The target is a bacterial serine/threonine protein kinase.

Target sequence: MDELQLQELIRKTNEELRPNLNLESVDPHNPVVINHYPTPWQKVGTGNYAAVFSHPEYEKVVVKIYAPGRDGFEEEKEVYERLGKHPAYSQCFYAENNCLILKRLKGITLYDSVNQGLKIPKQVIKDIDDALDYAREQGLFPHDVHGKNVMMWEGRGYVVDVSDFLKLESCSAWKNLKTAYYWLYRPILSPLNLKIPDLLLDGVRSSYRFSRSLLDFERK

Starting nanobody, numbered sequentially: QVQLVESGGGLVQTGGSLRLSCAASGRTFRRALMGWFRQAPGKEREFVSSINGANGLEFYANSVKGRFTISRDNAKNTVYLQMNSLKAEDTAVYYCAARNESLGLLSEESRVDYWGQGTQVTVSS

Folding the sequences together gives this model.
Amino acid sequence: MDELQLQELIRKTNEELRPNLNLESVDPHNPVVINHYPTPWQKVGTGNYAAVFSHPEYEKVVVKIYAPGRDGFEEEKEVYERLGKHPAYSQCFYAENNCLILKRLKGITLYDSVNQGLKIPKQVIKDIDDALDYAREQGLFPHDVHGKNVMMWEGRGYVVDVSDFLKLESCSAWKNLKTAYYWLYRPILSPLNLKIPDLLLDGVRSSYRFSRSLLDFERK
Amino acid sequence: QVQLVESGGGLVQTGGSLRLSCAASGRTFRRALMGWFRQAPGKEREFVSSINGANGLEFYANSVKGRFTISRDNAKNTVYLQMNSLKAEDTAVYYCAARNESLGLLSEESRVDYWGQGTQVTVSS
């Protein structure tokens, strides 16, 4: 992305998107609600604190906007400042006024990959494992790295939600997912090309959340 | 005390090359946005190029794209501007600029936190 493109996208964000965006955070434990957003902007996703949009003229980036009154923007900004440039992470081009402009990552989450019966190569697990080691080397504390926060694209692994990487509390989400990958997915589910239904995946996730709530798991 | 010191300016013929340096002192700008502006006589100061220390992203004004290359040596706390294929319209005072923030645009002059004193570049035919 060049300077002129970034300037123009910032201008469009401030003049087109934000003035015509109706974004609410009713409950911090649920995704934000988008009541209205202007054409030609497209909704990419929502989390508990922020919504993500794209513009058809700027397909290689996304615009993440934090809901009014929600914390986390300054923390995510600091995380991206420490991460710098790394192939398994997005890049932050701009971070001001509760708005981040991020490199758009392609691919599918590991959660959806398992749900759809897509094969997850070992290289994907290794890439993510190496990415978490890299984050620790940058003084970060990888946190909440579960199947919906990791992706694959063309046989490579990516980490997509880094907003909690400043939390000092321990987290075993990735360790548990790796254990399930090597002990269940590879020997049994992958050879049989089985799709894991949402109910079963939600059950595994609920068991993880319960275990983690004993250790401090809370989405903000 | 923060100081930005430019060097490498001078007189050069059209089509020639110069390499500008900006040494920073008083603090480390390892992750910061650093770059260059220029001001020709009677014109407003304009953005030339920037480099992000944290992720290495480089930005260029359209007028210099393909001819100028920005680079950074974090160990020396120094930013360089390699200027090739120089034209008469490149004649200006070149200013080193730095911003405390690492994630944003350097191109807005009002957001620059530190300025150098400038170095003259003159391109003659």
């Amino acid at each position: 992305m060049d300077e002129l493109q970034l300037q123009e996208l910032i201008r469009k964000t401030n003049e087109e998107l934000r003035p015509n965006l109706n974004l609410e955070s009713v409950d911090p434990h649920n995704p934000v609600v988008i009541n209205h957003y202007p054409t030609p902007w497209q909704k990419v996703g929502t989390g508990n604190y922020a919504a993500v949009f794209s513009h058809p003229e700027y397909e290689k980036v996304v615009v993440k906007i934090y809901a009014p009154g929600r914390d986390g923007f300054e923390e995510e900004k600091e995380v991206y400042e420490r991460l710098g440039k790394h192939p398994a992470y997005s890049q932050c081009f701009y971070a001001e006024n509760n708005c981040l402009i991020l490199k758009r990552l392609k691919g599918i989450t590991l959660y959806d990959s398992v749900n759809q019966g897509l094969k997850i190569p070992k290289q994907v697990i290794k890439d993510i494992d190496d990415a978490l080691d890299y984050a620790r080397e940058q003084g970060l504390f990888p946190h909440d790295v579960h199947g919906k926060n990791v992706m694959m694209w063309e046989g490579r692994g990516y980490v997509v939600d880094v907003s909690d990487f400043l939390k000092l509390e321990s987290c075993s989400a990735w360790k548990n997912l790796k254990t399930a990958y090597y002990w269940l997915y590879r020997p049994i589910l992958s050879p049989l090309n089985l799709k894991i239904p949402d109910l079963l995946l939600d059950g595994v996730r609920s068991s993880y959340r319960f275990s983690r709530s004993l250790l401090d798991f809370e989405r903000k | 005390q923060v100081q930005l010191v430019e060097s490498g300016g001078g007189l050069v013929q059209t089509g020639g090359s110069l390499r500008l340096s900006c040494a920073a002192s008083g603090r480390t700008f390892r992750r910061a946005l650093m770059g260059w502006f220029r001001q020709a006589p009677g014109k407003e100061r304009e953005f030339v190029s920037s480099i992000n220390g944290a992720n290495g992203l480089e930005f260029y004004a359209n007028s210099v794209k393909g001819r100028f290359t920005i680079s950074r040596d974090n160990a020396k706390n120094t930013v360089y501007l390699q200027m090739n294929s120089l034209k008469a319209e490149d004649t200006a005072v070149y200013y080193c600029a730095a911003r405390n923030e690492s994630l944003g645009l350097l191109s807005e002059e009002s957001r620059v936190d530190y300025w150098g004193q400038g170095t003259q570049v003159t391109v003659s035919s």

All structures and binding changes below are a model's predictions for each variant, not measurements.

## Design 1: Arg31, Leu33 and Gly104

How do the binder mutations Arg31 to Asn, Leu33 to Ile and Gly104 to Ile affect the favourability of binding?

Prediction: It drops sharply.

In CDR1, Arg31 forms a salt bridge with target Glu78, while Leu33 has no stable partner. Gly104 in CDR3 grazes target Phe93 and Tyr94. The mutant cannot be placed reliably on the target. Losing the bridge may contribute, but the three effects cannot be separated.

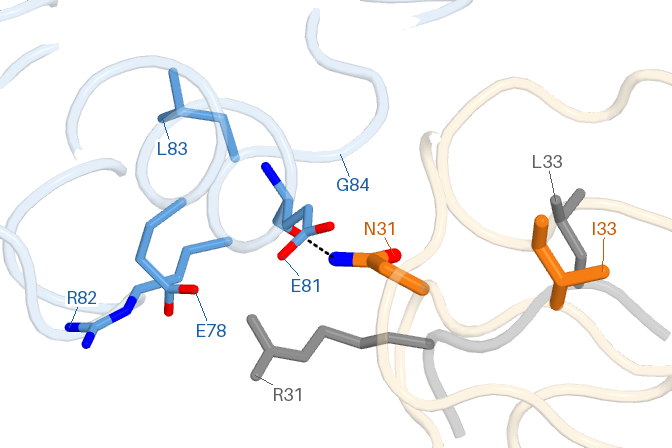
Arg31 to Asn and Leu33 to Ile near target Glu78 and Arg82, with old side chains gray, new ones orange and target residues blue. In every panel, a dashed line is a polar contact in that particular model; a bond that most other predictions lack is treated as absent in the text.

## Design 2: Asn55

Is binding preserved, improved or reduced by Asn55 to Val?

Prediction: Roughly preserved.

Either side chain at this CDR2 position rests against target Gly84, suggesting that the amide is dispensable. Elsewhere, binder Leu105 loses contact with target Leu6, and binder Ser107 loses its hydrogen bond to target Glu3. The starting nanobody remains the baseline.

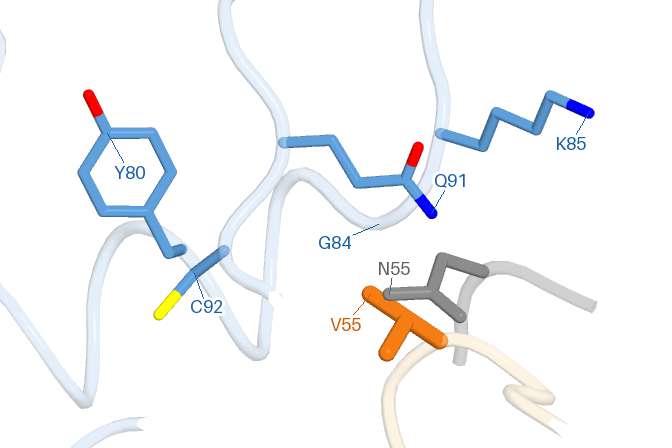
Asn55 to Val beside target Gly84, Lys85 and Gln91.

## Design 3: Phe59

Does Phe59 to His improve recognition of the target?

Prediction: No, recognition becomes much worse.

Phe59 in CDR2 lies against target Asp2, Glu3 and Leu6. With histidine, no dependable binding arrangement emerges. Its more polar ring is probably a poor partner for that leucine.

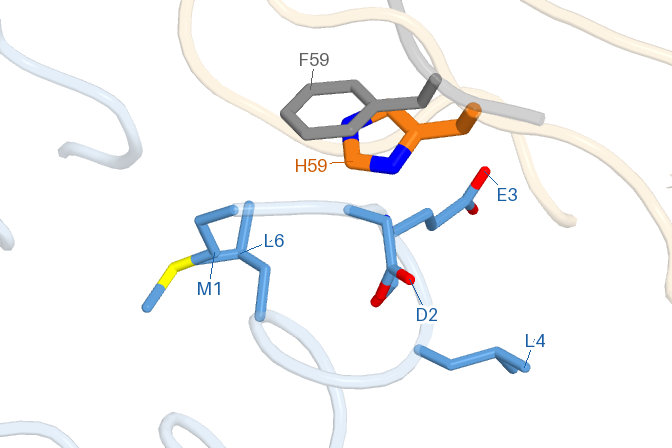
Phe59 to His beside target Asp2, Glu3 and Leu6.

## Design 4: Leu103

How does Leu103 to Ala alter recognition?

Prediction: Recognition worsens greatly.

Leu103 in CDR3 nestles among target Glu81, Cys92 and Ala95, forming a backbone-to-backbone hydrogen bond with the last. Alanine could still make that bond, yet the complex becomes uncertain, so the site appears to need hydrophobic bulk.

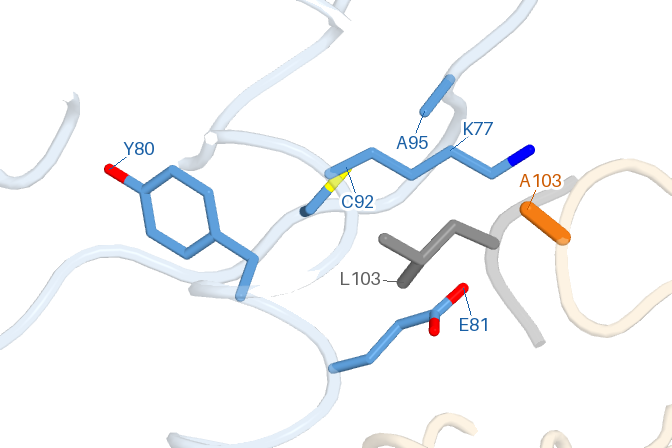
Leu103 to Ala among target Glu81, Cys92 and Ala95.

## Design 5: Phe59

What does Phe59 to Asn do to binding?

Prediction: It impairs binding.

A small amide replaces the ring that covers target Asp2, Glu3 and Leu6, and the binder's placement becomes doubtful. The penalty is milder than with histidine, but both results suggest that this patch prefers a nonpolar partner.

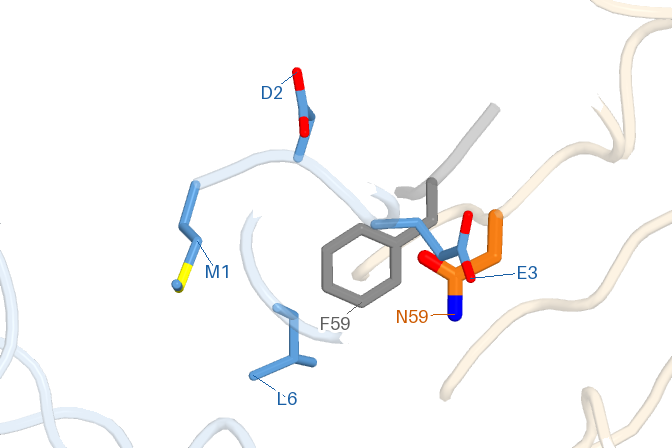
Phe59 to Asn near target Asp2, Glu3 and Leu6.

## Design 6: Asn55

Does binding go down after Asn55 to Arg?

Prediction: Yes, it goes down.

Asparagine and valine both fit against target Gly84, whereas arginine yields no convincing complex. It may be too long for the spot, or its charge may sit badly near target Lys85.

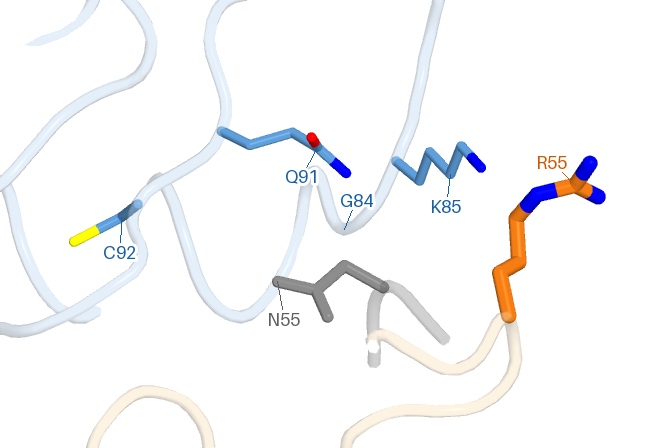
Asn55 to Arg, overlaid on the baseline pose, near target Gly84 and Lys85.

## Design 7: Arg31, Ser102 and Arg111

What happens to the favourability of binding with Arg31 to Gly, Ser102 to Thr and Arg111 to Pro?

Prediction: It falls steeply.

In the baseline, Arg31 pairs with target Glu78. In CDR3, Ser102 hydrogen-bonds to target Glu81 and Arg111 pairs with target Glu96. The mutant has no well-defined position. Removing two positive charges facing an acidic surface is a plausible cause, though no single mutation can be blamed.

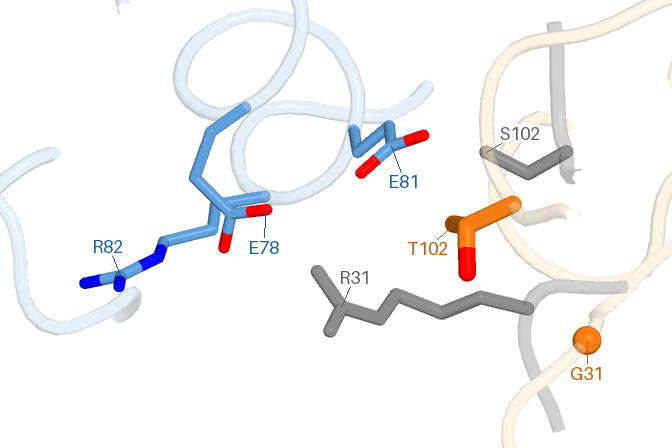
Arg31 to Gly and Ser102 to Thr, overlaid on the baseline pose, near target Glu78, Glu81 and Arg82.

## Design 8: Arg31

Does Arg31 to Glu preserve, improve or reduce binding?

Prediction: Binding is reduced.

Binder Arg31 sits near target Arg82, so reversing its charge could relieve some repulsion. However, it also trades the salt bridge to target Glu78 for two facing acids. That cost seems to dominate, although the mutant's structure is too uncertain to confirm it.

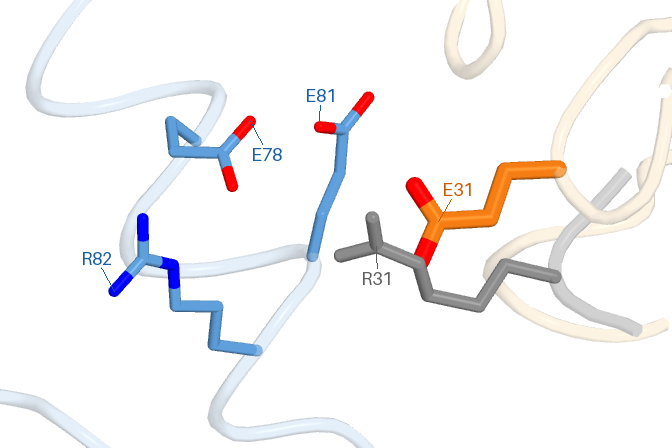
Arg31 to Glu near target Glu78, Glu81 and Arg82.

## Design 9: Ala54, Leu57 and Leu105

Do Ala54 to Val, Leu57 to Lys and Leu105 to Pro give better recognition?

Prediction: No, recognition is far poorer.

In CDR2, Ala54 skims target Glu81, Gly84 and Lys85, and Leu57 leans on target Phe93. Leu105 in CDR3 meets the target helix at Leu6, Gln7 and Ile10. The mutant finds no clear fit. Lost hydrophobic packing or a loop distorted by proline could be responsible, but this design cannot tell them apart.

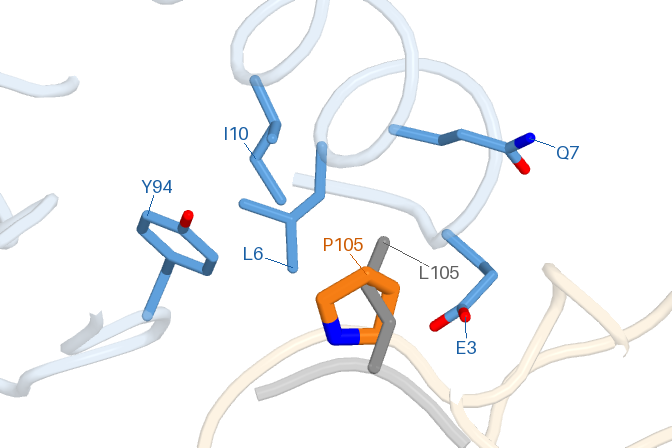
Leu105 to Pro beside target Leu6, Gln7 and Ile10.

## Design 10: Gly104

How does Gly104 to Val change recognition?

Prediction: Recognition improves.

Glycine brushes target Phe93 and Tyr94, while valine brushes Tyr94, Ala95 and Glu96. Binder Arg99 also loses its salt bridge to target Glu96, so the contacts do not explain the gain. Valine might make CDR3 less flexible, although the similar isoleucine was part of the much poorer Design 1. Val104 joins the baseline.

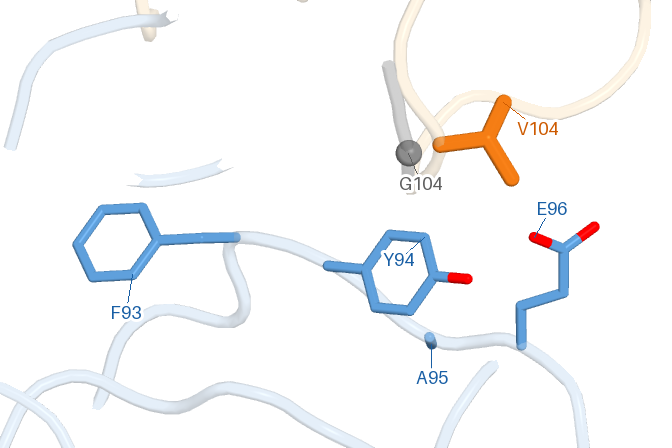
Gly104 to Val alongside target Phe93, Tyr94, Ala95 and Glu96.

## Design 11: Arg31

What effect does Arg31 to Lys have on binding?

Prediction: It leaves binding about the same.

In the new baseline, Arg31 rests on target Glu81. Lysine contacts target Glu81 and Arg82 and hydrogen-bonds to their backbones. Either long, positive side chain apparently serves, and the baseline keeps arginine.

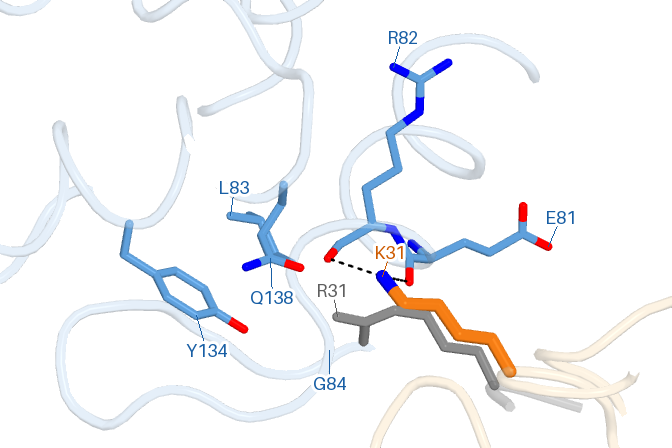
Arg31 to Lys beside target Glu81 and Arg82.

## Design 12: Glu101

Does binding weaken with Glu101 to Arg?

Prediction: Yes, substantially.

Glu101 in CDR3 forms a salt bridge with target Lys77. Arginine leaves no trustworthy bound structure, probably because it turns that attraction into repulsion. Even a largely acidic surface can call for a negative partner locally.

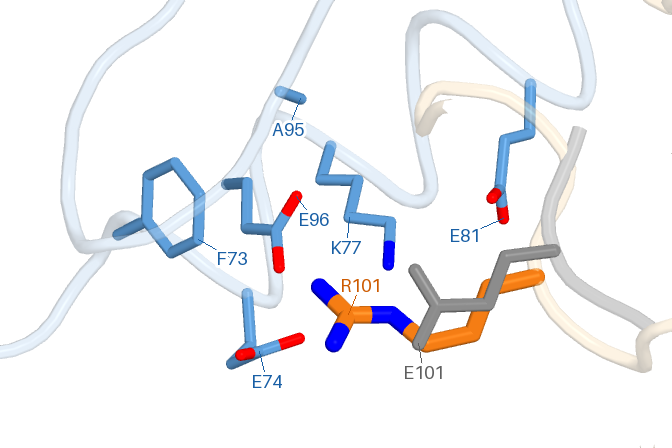
Glu101 to Arg near target Glu74, Lys77 and Glu81.

## Design 13: Phe59

How does Phe59 to Leu affect the favourability of binding?

Prediction: It goes up.

Leucine stays against target Asp2 and Glu3 but no longer reaches Leu6, so the contacts offer no obvious reason for the gain. Taken with the histidine and asparagine results, this suggests that being nonpolar matters more here than having a ring. Leu59 joins Val104 in the baseline.

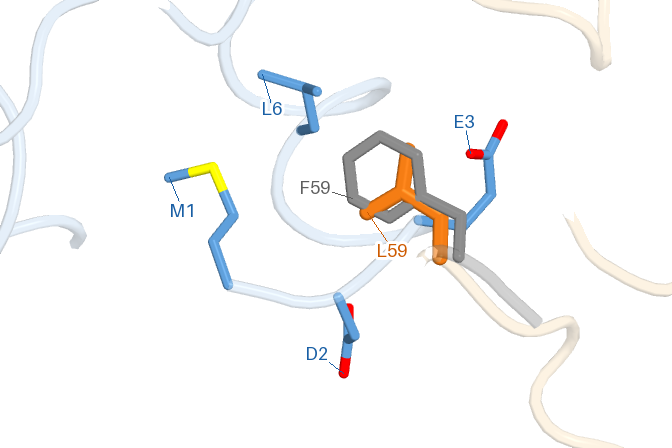
Phe59 to Leu near target Asp2, Glu3 and Leu6.

## Design 14: Leu103

Is binding preserved, improved or reduced after Leu103 to Phe?

Prediction: Greatly improved.

Phenylalanine retains leucine's contacts with target Glu81, Cys92, Tyr94 and Ala95, including the backbone hydrogen bond, and also reaches target Lys77 and Tyr80. The larger ring seems to fill the space between the target's helix and strand more fully, consistent with alanine's poor showing. Phe103 is carried forward.

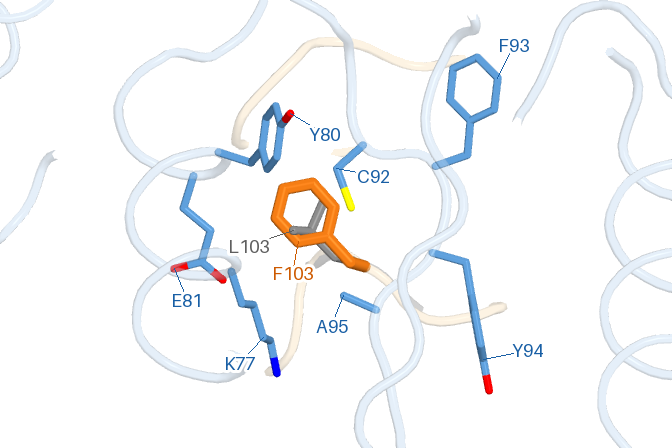
Leu103 to Phe among target Lys77, Tyr80, Glu81, Cys92 and Ala95.

## Design 15: Leu33, Asn52 and Leu59

Do Leu33 to Val, Asn52 to Tyr and Leu59 to Phe improve recognition?

Prediction: Yes, recognition improves.

Position 33 makes no lasting target contact before or after. Asn52 in CDR2 has none either, but tyrosine lies against target Phe93 and hydrogen-bonds to its backbone. The restored Phe59 keeps target Asp2 and Glu3 and adds Leu6 and Phe93. Elsewhere, binder Ser102 gains packing against target Glu81, and binder Asn55 loses it with target Gln91.

Gathering aromatic rings around target Phe93 may explain the gain, but no mutation can be credited alone. All three are kept.

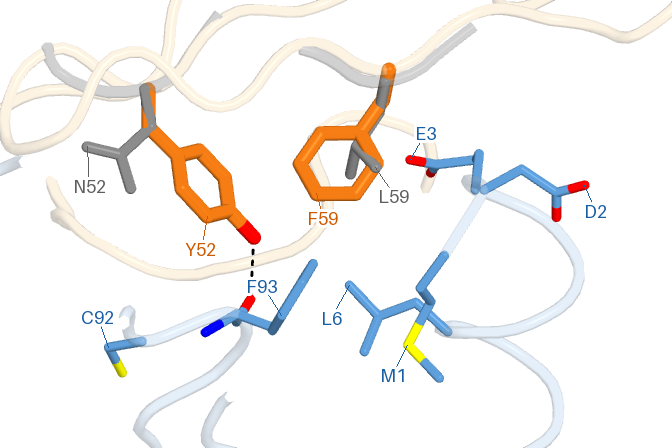
Leu59 to Phe and Asn52 to Tyr near target Asp2, Glu3, Leu6 and Phe93.

## What this target wants

Design 15 is the best overall, with far better predicted binding than the start. Its net mutations are Leu33 to Val, Asn52 to Tyr, Leu103 to Phe and Gly104 to Val.

Final sequence: QVQLVESGGGLVQTGGSLRLSCAASGRTFRRAVMGWFRQAPGKEREFVSSIYGANGLEFYANSVKGRFTISRDNAKNTVYLQMNSLKAEDTAVYYCAARNESFVLLSEESRVDYWGQGTQVTVSS

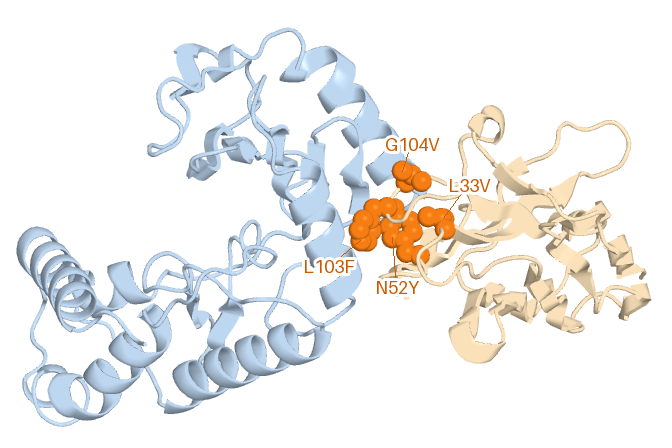
The final complex, with the target pale blue, the binder pale orange and side chains that differ from the start as orange spheres.

The predictions favour a large hydrophobic anchor at binder position 103, with phenylalanine the best tried, and valine over glycine next to it. Position 59 does best with a nonpolar residue, leucine or phenylalanine. In the final model, binder Tyr52, Leu57 and Phe59 surround target Phe93, while binder Leu105 covers target Leu6, Gln7 and Ile10, although positions 52, 57 and 105 are never tested alone.

Around this core, the predictions favour locally matched charges: arginine or lysine at binder position 31 near target Glu78 and Glu81, and glutamate at 101 facing target Lys77. Binder Lys65 and Arg111 add modelled salt bridges to target Asp2 and Glu96, respectively. Binder position 55 accepts compact asparagine or valine.

The predictions argue against shrinking the anchor at 103, making 59 polar, placing arginine at 55, or reversing the charge at 31 or 101.